Reading a minibinder's interface with tail tubular protein A

The surface this binder covers on tail tubular protein A, from the Krylovirinae phages, brings together two separate stretches of the target chain. Each combines helix and loop, and together they present isoleucines alongside acidic side chains. The binder is a 69-residue miniprotein with three helices.

Target sequence: MLLLDAVNLILRKIGEIPVTSIDEQYSTLTIALPALEEARIRILSEGYWFNTYYQHTLQPEVSGEVFVPKDCLKFFPDDGAYVFNGKQGSASQTGDTFLRVPVVGRMIQDVPFDELPEVAQYAVAYSAAYDTYVSDIGDDDIAKNLMMRREEFLRQLNGDHTISRKQNSRQRKQVMRWRQSLRT

Starting binder sequence: SEEDDEFVELALRHARIAQRRYRDGRSDEERAEARALLDRTRARVARFSGDTGSLRFRELRALLDTALE

Predicted complex (target, then binder):
């Protein structure tokens, strides 16, 4: 699904004229693009196989402060000695922001719409269309259909996530057995 | 065009929803929301560039003019 297709899904459902390009200054893009961005961030913030990085290392700045990258949605330190309040890490016990050491953890990253897996693109598009339709028109049979399509694609996305996690676990076990055999 | 026909049918549906909400409204807020929906629908129809001479489009225009009467 192209970003333009997702924009025009939203616009068509609320009775707006479809646009031919997202690079033009159509006033209706101020409805569709923010709705797509909000839905994308909400869905991505759950963390899926394609935007979640385990054992990610955040390096301290010259000052000793540790920040997440601009494209980080969430960061969960592996060590309970650290906590991240928004974009900056601190010591859990003292609140000291001058950590001076690398912090390792799980990072959930923002991903542009066009770089999403296709199932995630559909989940985002129907989520934004449902939210926009209910806000602008109301909760009717069209809204129920948009909700059902959203739930279908979210189920497919969660299913793909589970499959990907199982495959990664199997690959890790195979690599560990191979490494062990080389030592002997 | 099939897209033009869909636009007109959706606009009719949205205008009917607004009309029903206005007539059934229990509060000034509910009636104001219904009026806002109708005004958005009117603006969307005003920008329509397809066939405005069709019978269906004339029905739409009549509904938009009289929905809150």
């Amino acid at each position: 699904m192209l970003l333009l297709d997702a924009v025009n899904l939203i616009l068509r459902k609320i009775g707006e004229i479809p646009v031919t390009s997202i690079d033009e200054q159509y006033s209706t893009l101020t409805i569709a693009l923010p709705a797509l961005e909000e839905a994308r961030i909400r869905i991505l913030s759950e963390g899926y196989w394609f935007n979640t990085y385990y054992q990610h290392t955040l390096q301290p700045e010259v000052s000793g402060e540790v920040f997440v990258p601009k494209d980080c949605l969430k960061f969960f330190p592996d060590d309970g000695a650290y906590v991240f309040n928004g974009k900056q890490g601190s010591a859990s016990q003292t609140g000291d922001t001058f950590l001076r050491v690398p912090v390792v953890g799980r990072m959930i990253q923002d991903v542009p719409f066009d770089e999403l897996p296709e199932v995630a693109q559909y989940a985002v598009a129907y989520s934004a269309a449902y939210d926009t339709y209910v806000s602008d028109i109301g909760d009717d049979d069209i809204a129920k259909n948009l909700m059902m399509r959203r739930e279908e694609f979210l189920r497919q996305l969660n299913g793909d996530h589970t499959i990907s996690r199982k495959q990664n676990s199997r690959q890790r076990k195979q690599v560990m057995r191979w490494r062990q055999s080389l030592r002997t | 065009s099939e897209e033009d026909d869909e636009f007109v049918e959706l606009a009719l549906r949205h205008a009917r929803i607004a009309q029903r909400r206005y007539r059934d409204g229990r509060s000034d807020e509910e009636r104001a929301e219904a009026r806002a929906l109708l005004d958005r629908t009117r603006a969307r129809v005003a920008r329509f560039s397809g066939d405005t001479g069709s019978l269906r489009f004339r029905e739409l225009r009549a509904l938009l003019d009289t929905a809150l009467e």

Every structure and binding effect here comes from computation, and none from measurement. A script chooses the mutations, which are always in the binder. Each mutant is built on and compared with the baseline, meaning the best design so far, initially the starting sequence.

Which direction does predicted binding move with E6L/F7L/R44N?

Result: Sharply downward. In the baseline, R44 on helix 2 forms salt bridges with target E16 and D136, hydrogen-bonds to the backbone of target I14, and lies against target G15 and E16. On helix 1, F7 rests on target G15 and E6 grazes target R12. The mutant cannot be placed reliably on the target. Short, neutral asparagine lacks arginine's reach and charge, making R44N the likeliest cause, though the three mutations are not separated.

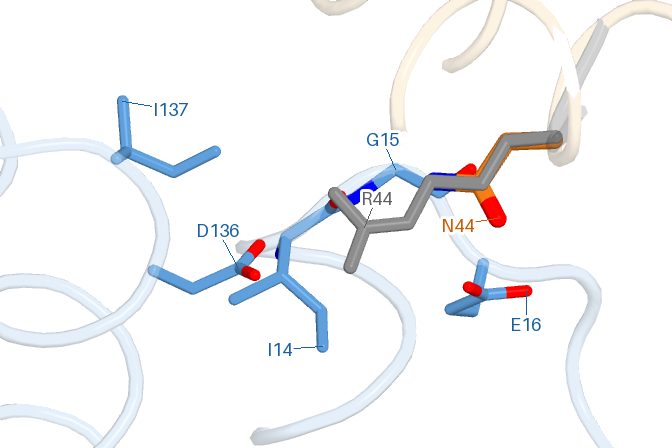
R44N overlaid on the baseline pose near target I14, G15, E16 and D136, with the old side chain gray, the new one orange and target residues blue. In every panel, a dashed line is a polar contact in that particular model; the text counts only contacts that most of the models share.

Would you expect H14W/R40H to push the modelled affinity up or down?

Result: Down, by a lot. H14 on helix 1 nestles against target I14 and I137, while R40 on helix 2 engages target D136 through both a salt bridge and a backbone hydrogen bond. No dependable binding arrangement emerges for the mutant. Tryptophan may be too bulky beside the isoleucines, and histidine, usually uncharged, is a poor substitute for arginine opposite an aspartate.

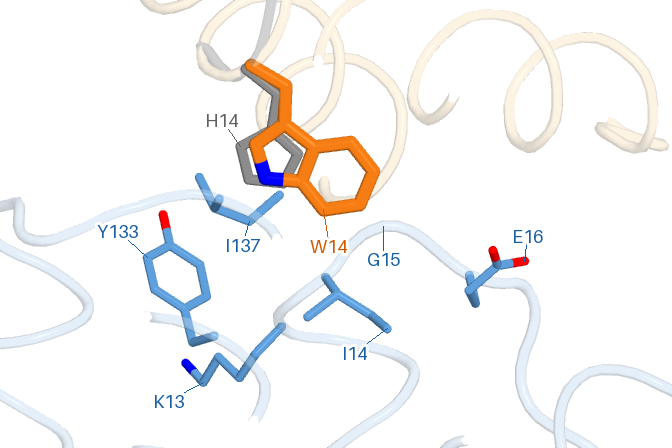
H14W overlaid on the baseline pose near target I14, Y133 and I137.

What impact does R40Y/R47K have on computed binding strength?

Result: It decreases greatly, and the mutant's position on the target becomes uncertain. Tyrosine cannot reproduce the salt bridge from R40 to target D136. R47, also on helix 2, pairs with target E16, and lysine keeps that positive charge with a shorter reach. R40Y is the more drastic chemical change, but R47K cannot be assumed harmless.

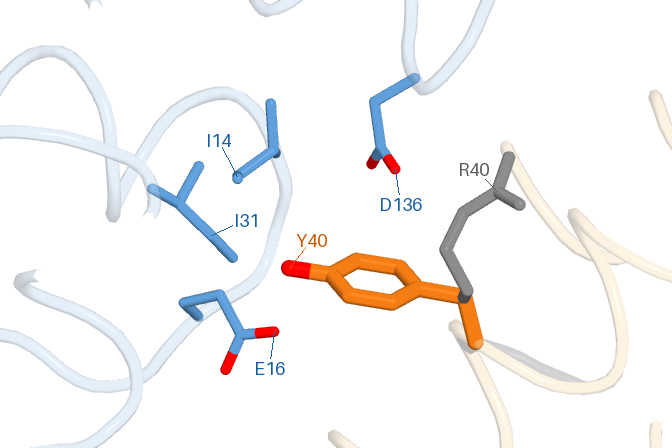
R40Y overlaid on the baseline pose near target I14, E16 and D136.

Is L12M/T52D/L64I predicted to bind less or more avidly than the baseline?

Result: About equally avidly. L12 on helix 1, T52 in a loop and L64 on helix 3 make no lasting contact with the target, and neither do their replacements. Two swaps preserve hydrophobic character and the third adds a charge away from the interface, which may explain the indifference. The baseline stays.

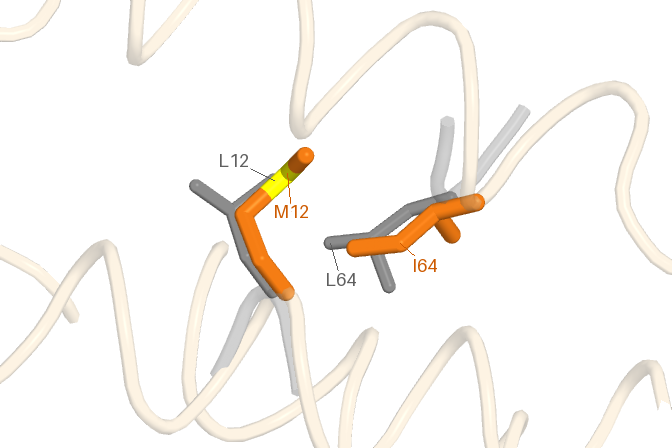
L12M and L64I, with no target residue close enough to draw.

Does L37F/R44L represent an improvement in predicted binding?

Result: No, a large regression. L37 on helix 2 makes a hydrophobic contact with target I137, and phenylalanine puts a larger, rigid ring in its place. Leucine at position 44 can neither pair with target E16 and D136 nor offer a side-chain hydrogen bond to target I14. The modelled complex is unreliable, plausibly because a greasy side chain cannot do this arginine's polar work.

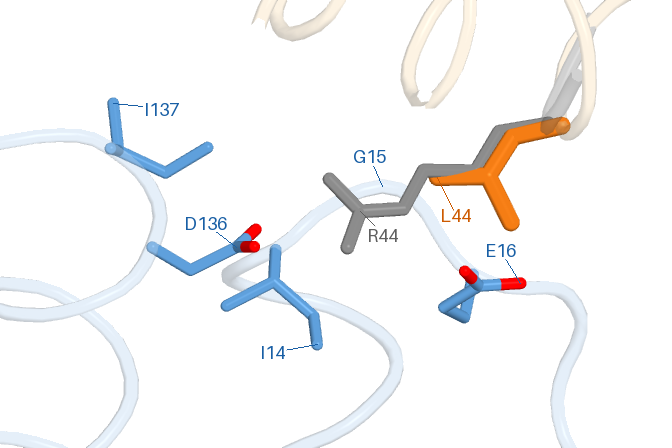
R44L overlaid on the baseline pose near target I14, E16 and D136.

Suppose Q19L/R20E/R26E is introduced. What happens to modelled binding?

Result: It improves. Positions 19 and 20 on helix 1 and position 26 in the following loop have no sustained target contact before or after, so contacts do not explain the gain. Replacing two arginines with glutamates makes the binder more negative and might ease repulsion within this arginine-rich chain. All three mutations enter the baseline.

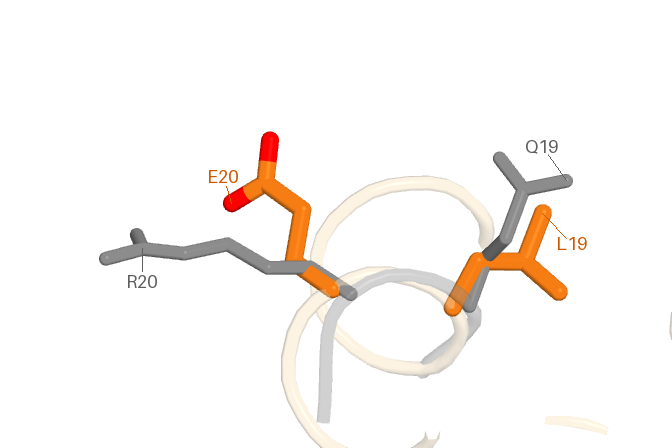
Q19L and R20E, with no target residue near enough to appear.

Which way does computed binding move with R13K/I17W/R47H?

Result: Far downward. On helix 1, R13 forms a salt bridge with target D140 and leans on target I142, while I17 sits against target D140. The mutant finds no convincing fit. Lysine retains the charge but loses arginine's flat, branched tip, tryptophan may crowd the same patch, and histidine at position 47 probably gives up the salt bridge to target E16.

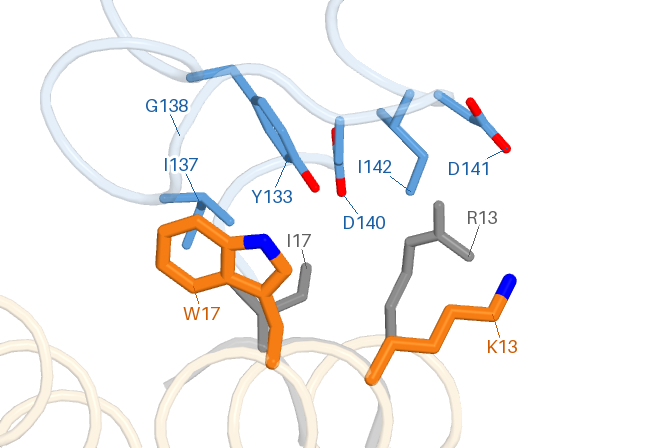
R13K and I17W overlaid on the baseline pose near target D140, D141 and I142.

In your view, does L10D/R13F/R40Y raise or lower the predicted affinity?

Result: It lowers it steeply, leaving the binder's placement unresolved. Aromatic rings replace the arginines that pair with target D140 and D136, so both salt bridges become impossible. L10 on helix 1 only brushes target R12, K13 and I142. An aspartate there might seem a good partner for the two basic residues, but any benefit is invisible in this combination.

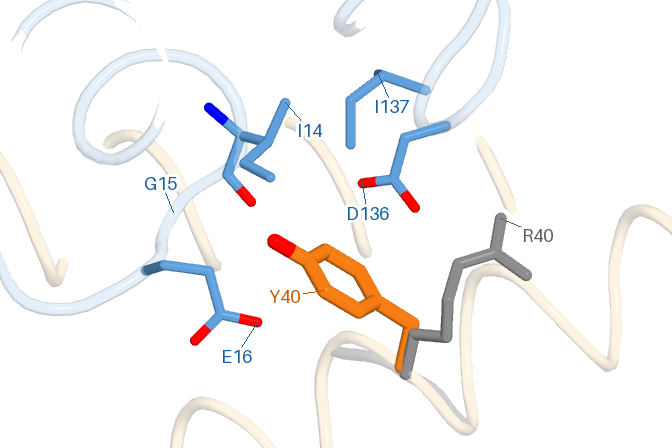
R40Y overlaid on the baseline pose near target E16, D136 and I137.

How does R40H/R44H affect modelled binding strength?

Result: It falls heavily. These binder arginines sit one helical turn apart and converge on target D136, with R44 also reaching target E16 and the backbone of target I14. With histidines, no trustworthy complex is obtained. Both mutations shorten the side chain and largely remove its charge, suggesting that this acidic patch needs long, positive partners, although their individual shares remain unknown.

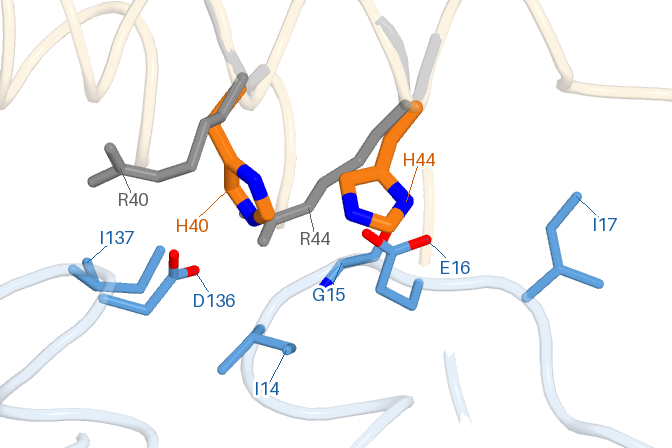
R44H and R40H overlaid on the baseline pose near target I14, E16 and D136.

Should we expect R13E/R21Y to bind less or more avidly in the model?

Result: Much less avidly, with no well-defined docking position. Glutamate at position 13 would face target D140 with a like charge, turning attraction into probable repulsion. R21, further along helix 1, hydrogen-bonds to the backbone of target I137. Tyrosine can donate a hydrogen bond too, but its stiff ring may not deliver it to the same spot.

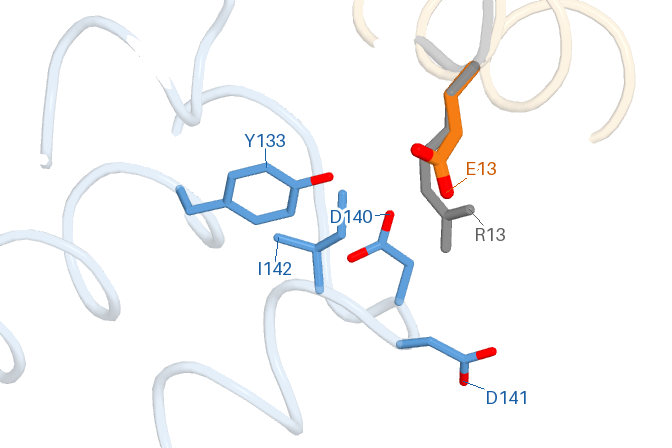
R13E overlaid on the baseline pose near target D140, D141 and I142.

Is L10W/I17V/L37M an improvement in computed binding?

Result: No, a severe regression. All three positions stay hydrophobic, yet the interface can no longer be modelled with assurance. Tryptophan adds bulk where L10 skims target R12, K13 and I142, valine trims the side chain resting on target D140, and methionine reshapes the one beside target I137. Shape may therefore matter here as well as greasiness.

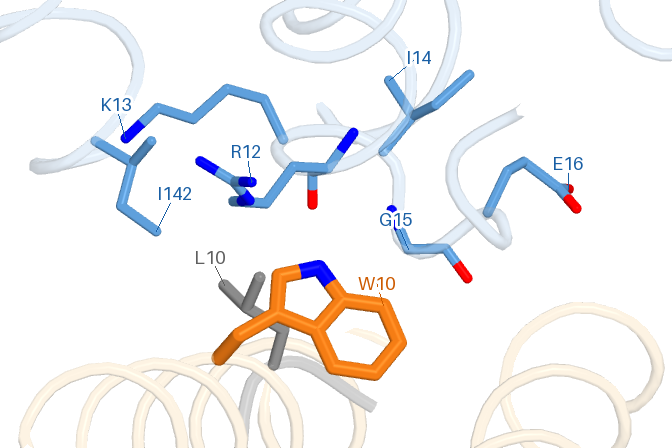
L10W near target R12, K13 and I142.

If the binder receives E6Y/H14I, what becomes of its predicted binding?

Result: It weakens drastically, and the mutant has no clear seat on the target. E6 has no persistent target contact in this baseline, so suspicion falls more on H14I. Isoleucine looks like a natural neighbor for target I14 and I137, but it lacks histidine's flat ring and polar nitrogens. An indirect effect of E6Y remains possible.

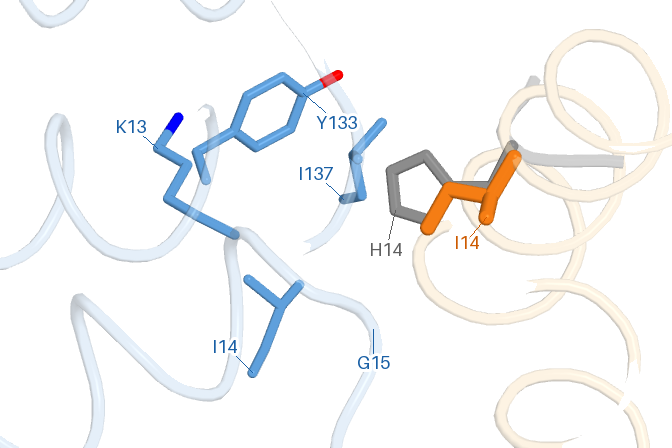
H14I near target I14, Y133 and I137.

In which direction does H14T/R47V take modelled binding?

Result: A long way downward. Threonine is polar but probably too short to fill the place of H14 against target I14 and I137. Valine at position 47 cannot form the salt bridge to target E16. Either loss could explain why the prediction fails to settle on a binding mode.

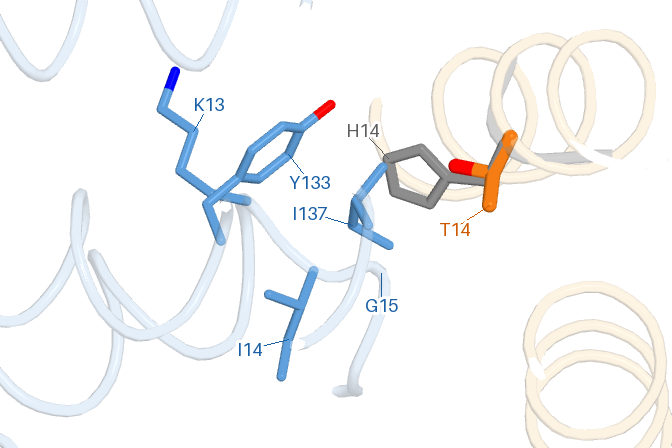
H14T overlaid on the baseline pose near target I14, Y133 and I137.

What is your guess: does G25A/G53R push the computed affinity up or down?

Result: Up. Both glycines lie in binder loops, and neither they nor their replacements keep up any contact with the target. The interface thus offers no direct explanation. Glycine allows unusual backbone freedom, so replacing it may steady the fold that presents the binding helices. Both mutations join the baseline.

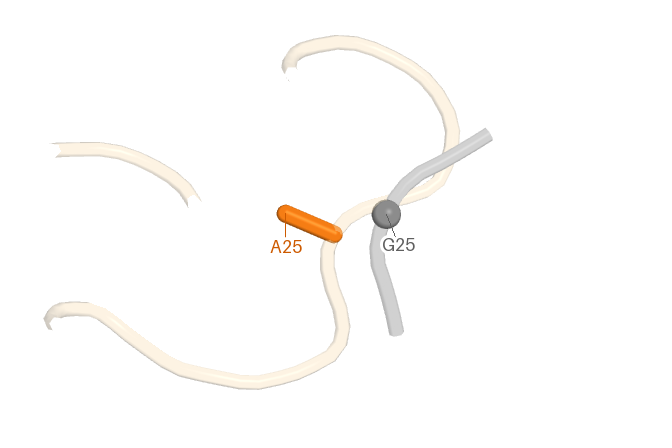
G25A, with no target residue within drawing range.

What does F7W/R47Y do to predicted binding strength?

Result: It reduces it markedly, and the binder's orientation is left in doubt. F7 makes only glancing contact with target G15 in this baseline, and tryptophan may be hard to accommodate against that backbone. Tyrosine removes the positive charge that R47 offers target E16. The aromatic replacements apparently do not make up for what is lost.

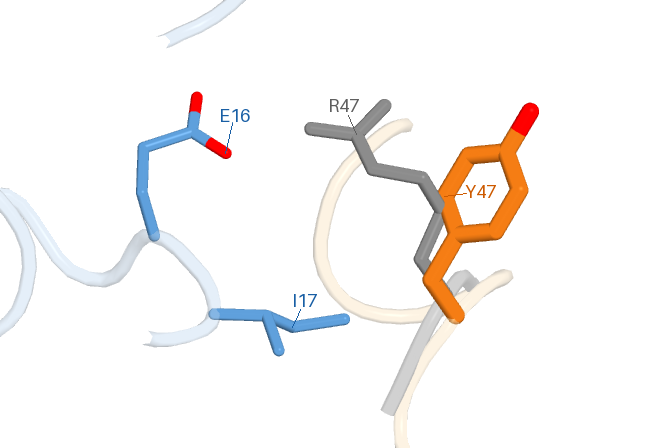
R47Y overlaid on the baseline pose near target E16 and I17.

Does the model have R21L/L37F binding less or more avidly than the baseline?

Result: Far less avidly. Both binder positions address target I137, with R21 hydrogen-bonding to its backbone and L37 providing nonpolar contact. The mutant yields no credible arrangement. Leucine has no side-chain donor to preserve the hydrogen bond, and phenylalanine may fit poorly, though L37F again has a companion that could be responsible.

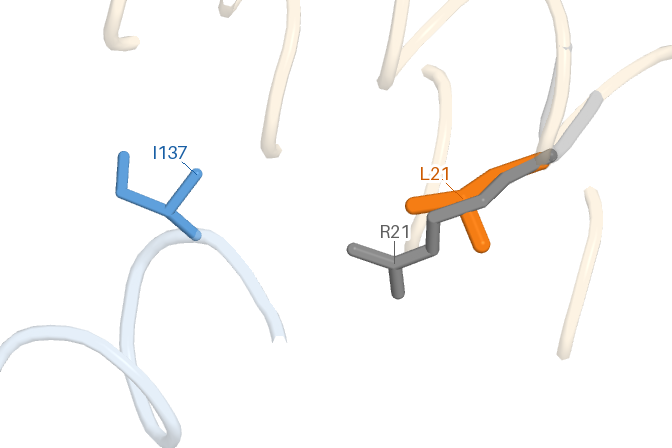
R21L overlaid on the baseline pose near target I137.

Does H14Q/L37Y improve on the baseline's predicted binding?

Result: No, it is a major step back. In this baseline H14 hydrogen-bonds to target Y133 as well as touching target I14 and I137. Glutamine can form hydrogen bonds but lacks the ring, while tyrosine at position 37 brings bulk and a hydroxyl toward target I137. No secure fit is found, perhaps because both mutations disturb packing around that isoleucine.

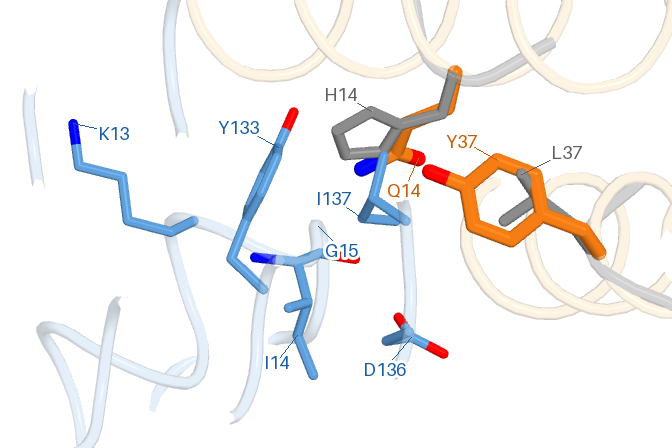
H14Q and L37Y overlaid on the baseline pose near target I14, Y133 and I137.

Suppose A11V/L19Q is introduced. How does computed binding respond?

Result: It improves. Neither helix 1 position engages the target consistently, before or after, so the contacts leave this gain unexplained. Valine might pack better within the binder. L19Q restores the original glutamine, showing that leucine is not required there in this background, but the two effects cannot be separated. Both mutations are kept.

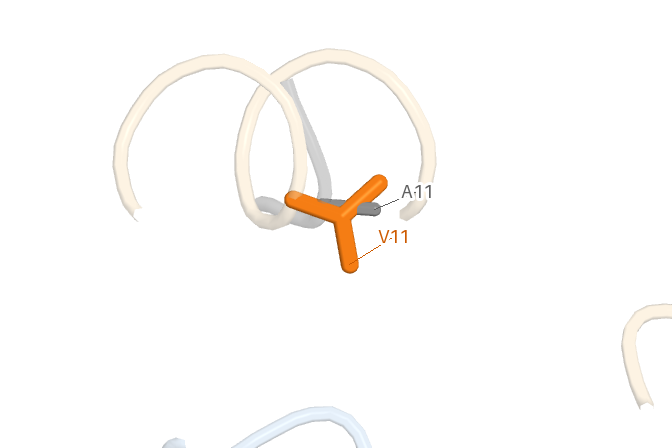
A11V, with no target residue close enough to show.

This last mutant is the best design overall. It carries A11V/R20E/G25A/R26E/G53R relative to the start and is predicted to bind far better, with a confidently modelled interface.

Final binder sequence: SEEDDEFVELVLRHARIAQERYRDAESDEERAEARALLDRTRARVARFSGDTRSLRFRELRALLDTALE

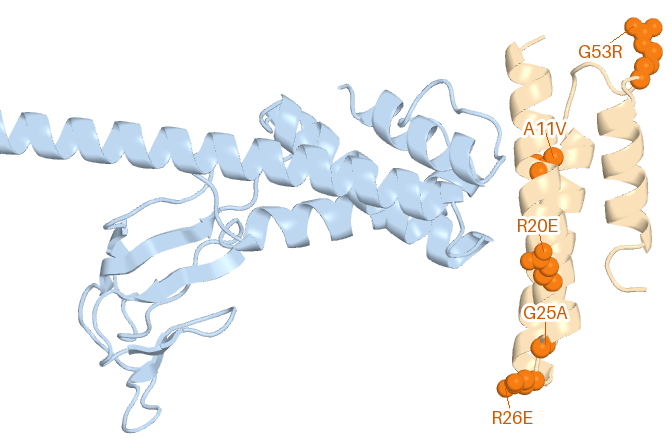
The whole final complex, with the target pale blue, the binder pale orange and side chains that differ from the start as orange spheres.

For this target, the predictions favor long, positive side chains opposite its acidic residues: binder R40 and R44 at target D136, R44 and R47 at target E16, and R13 at target D140. They also favor donors that reach the target's backbone, with R21 bonding to target I137, R40 to target D136 and R44 to target I14.

Alongside these, the predictions favor a compact polar ring, binder H14, against target I14, Y133 and I137. Medium-sized aliphatic side chains complete the fit, with L10 on target K13, I17 on target D140 and L37 on target I137, while the ring of F7 covers target G15.

The predictions argue against removing or reversing the interface charges, adding aromatic bulk, or trusting seemingly conservative swaps there. Because mutations always come in groups, no single residue is proven essential. The predicted gains all come from keeping the contact residues and adjusting the binder away from the target.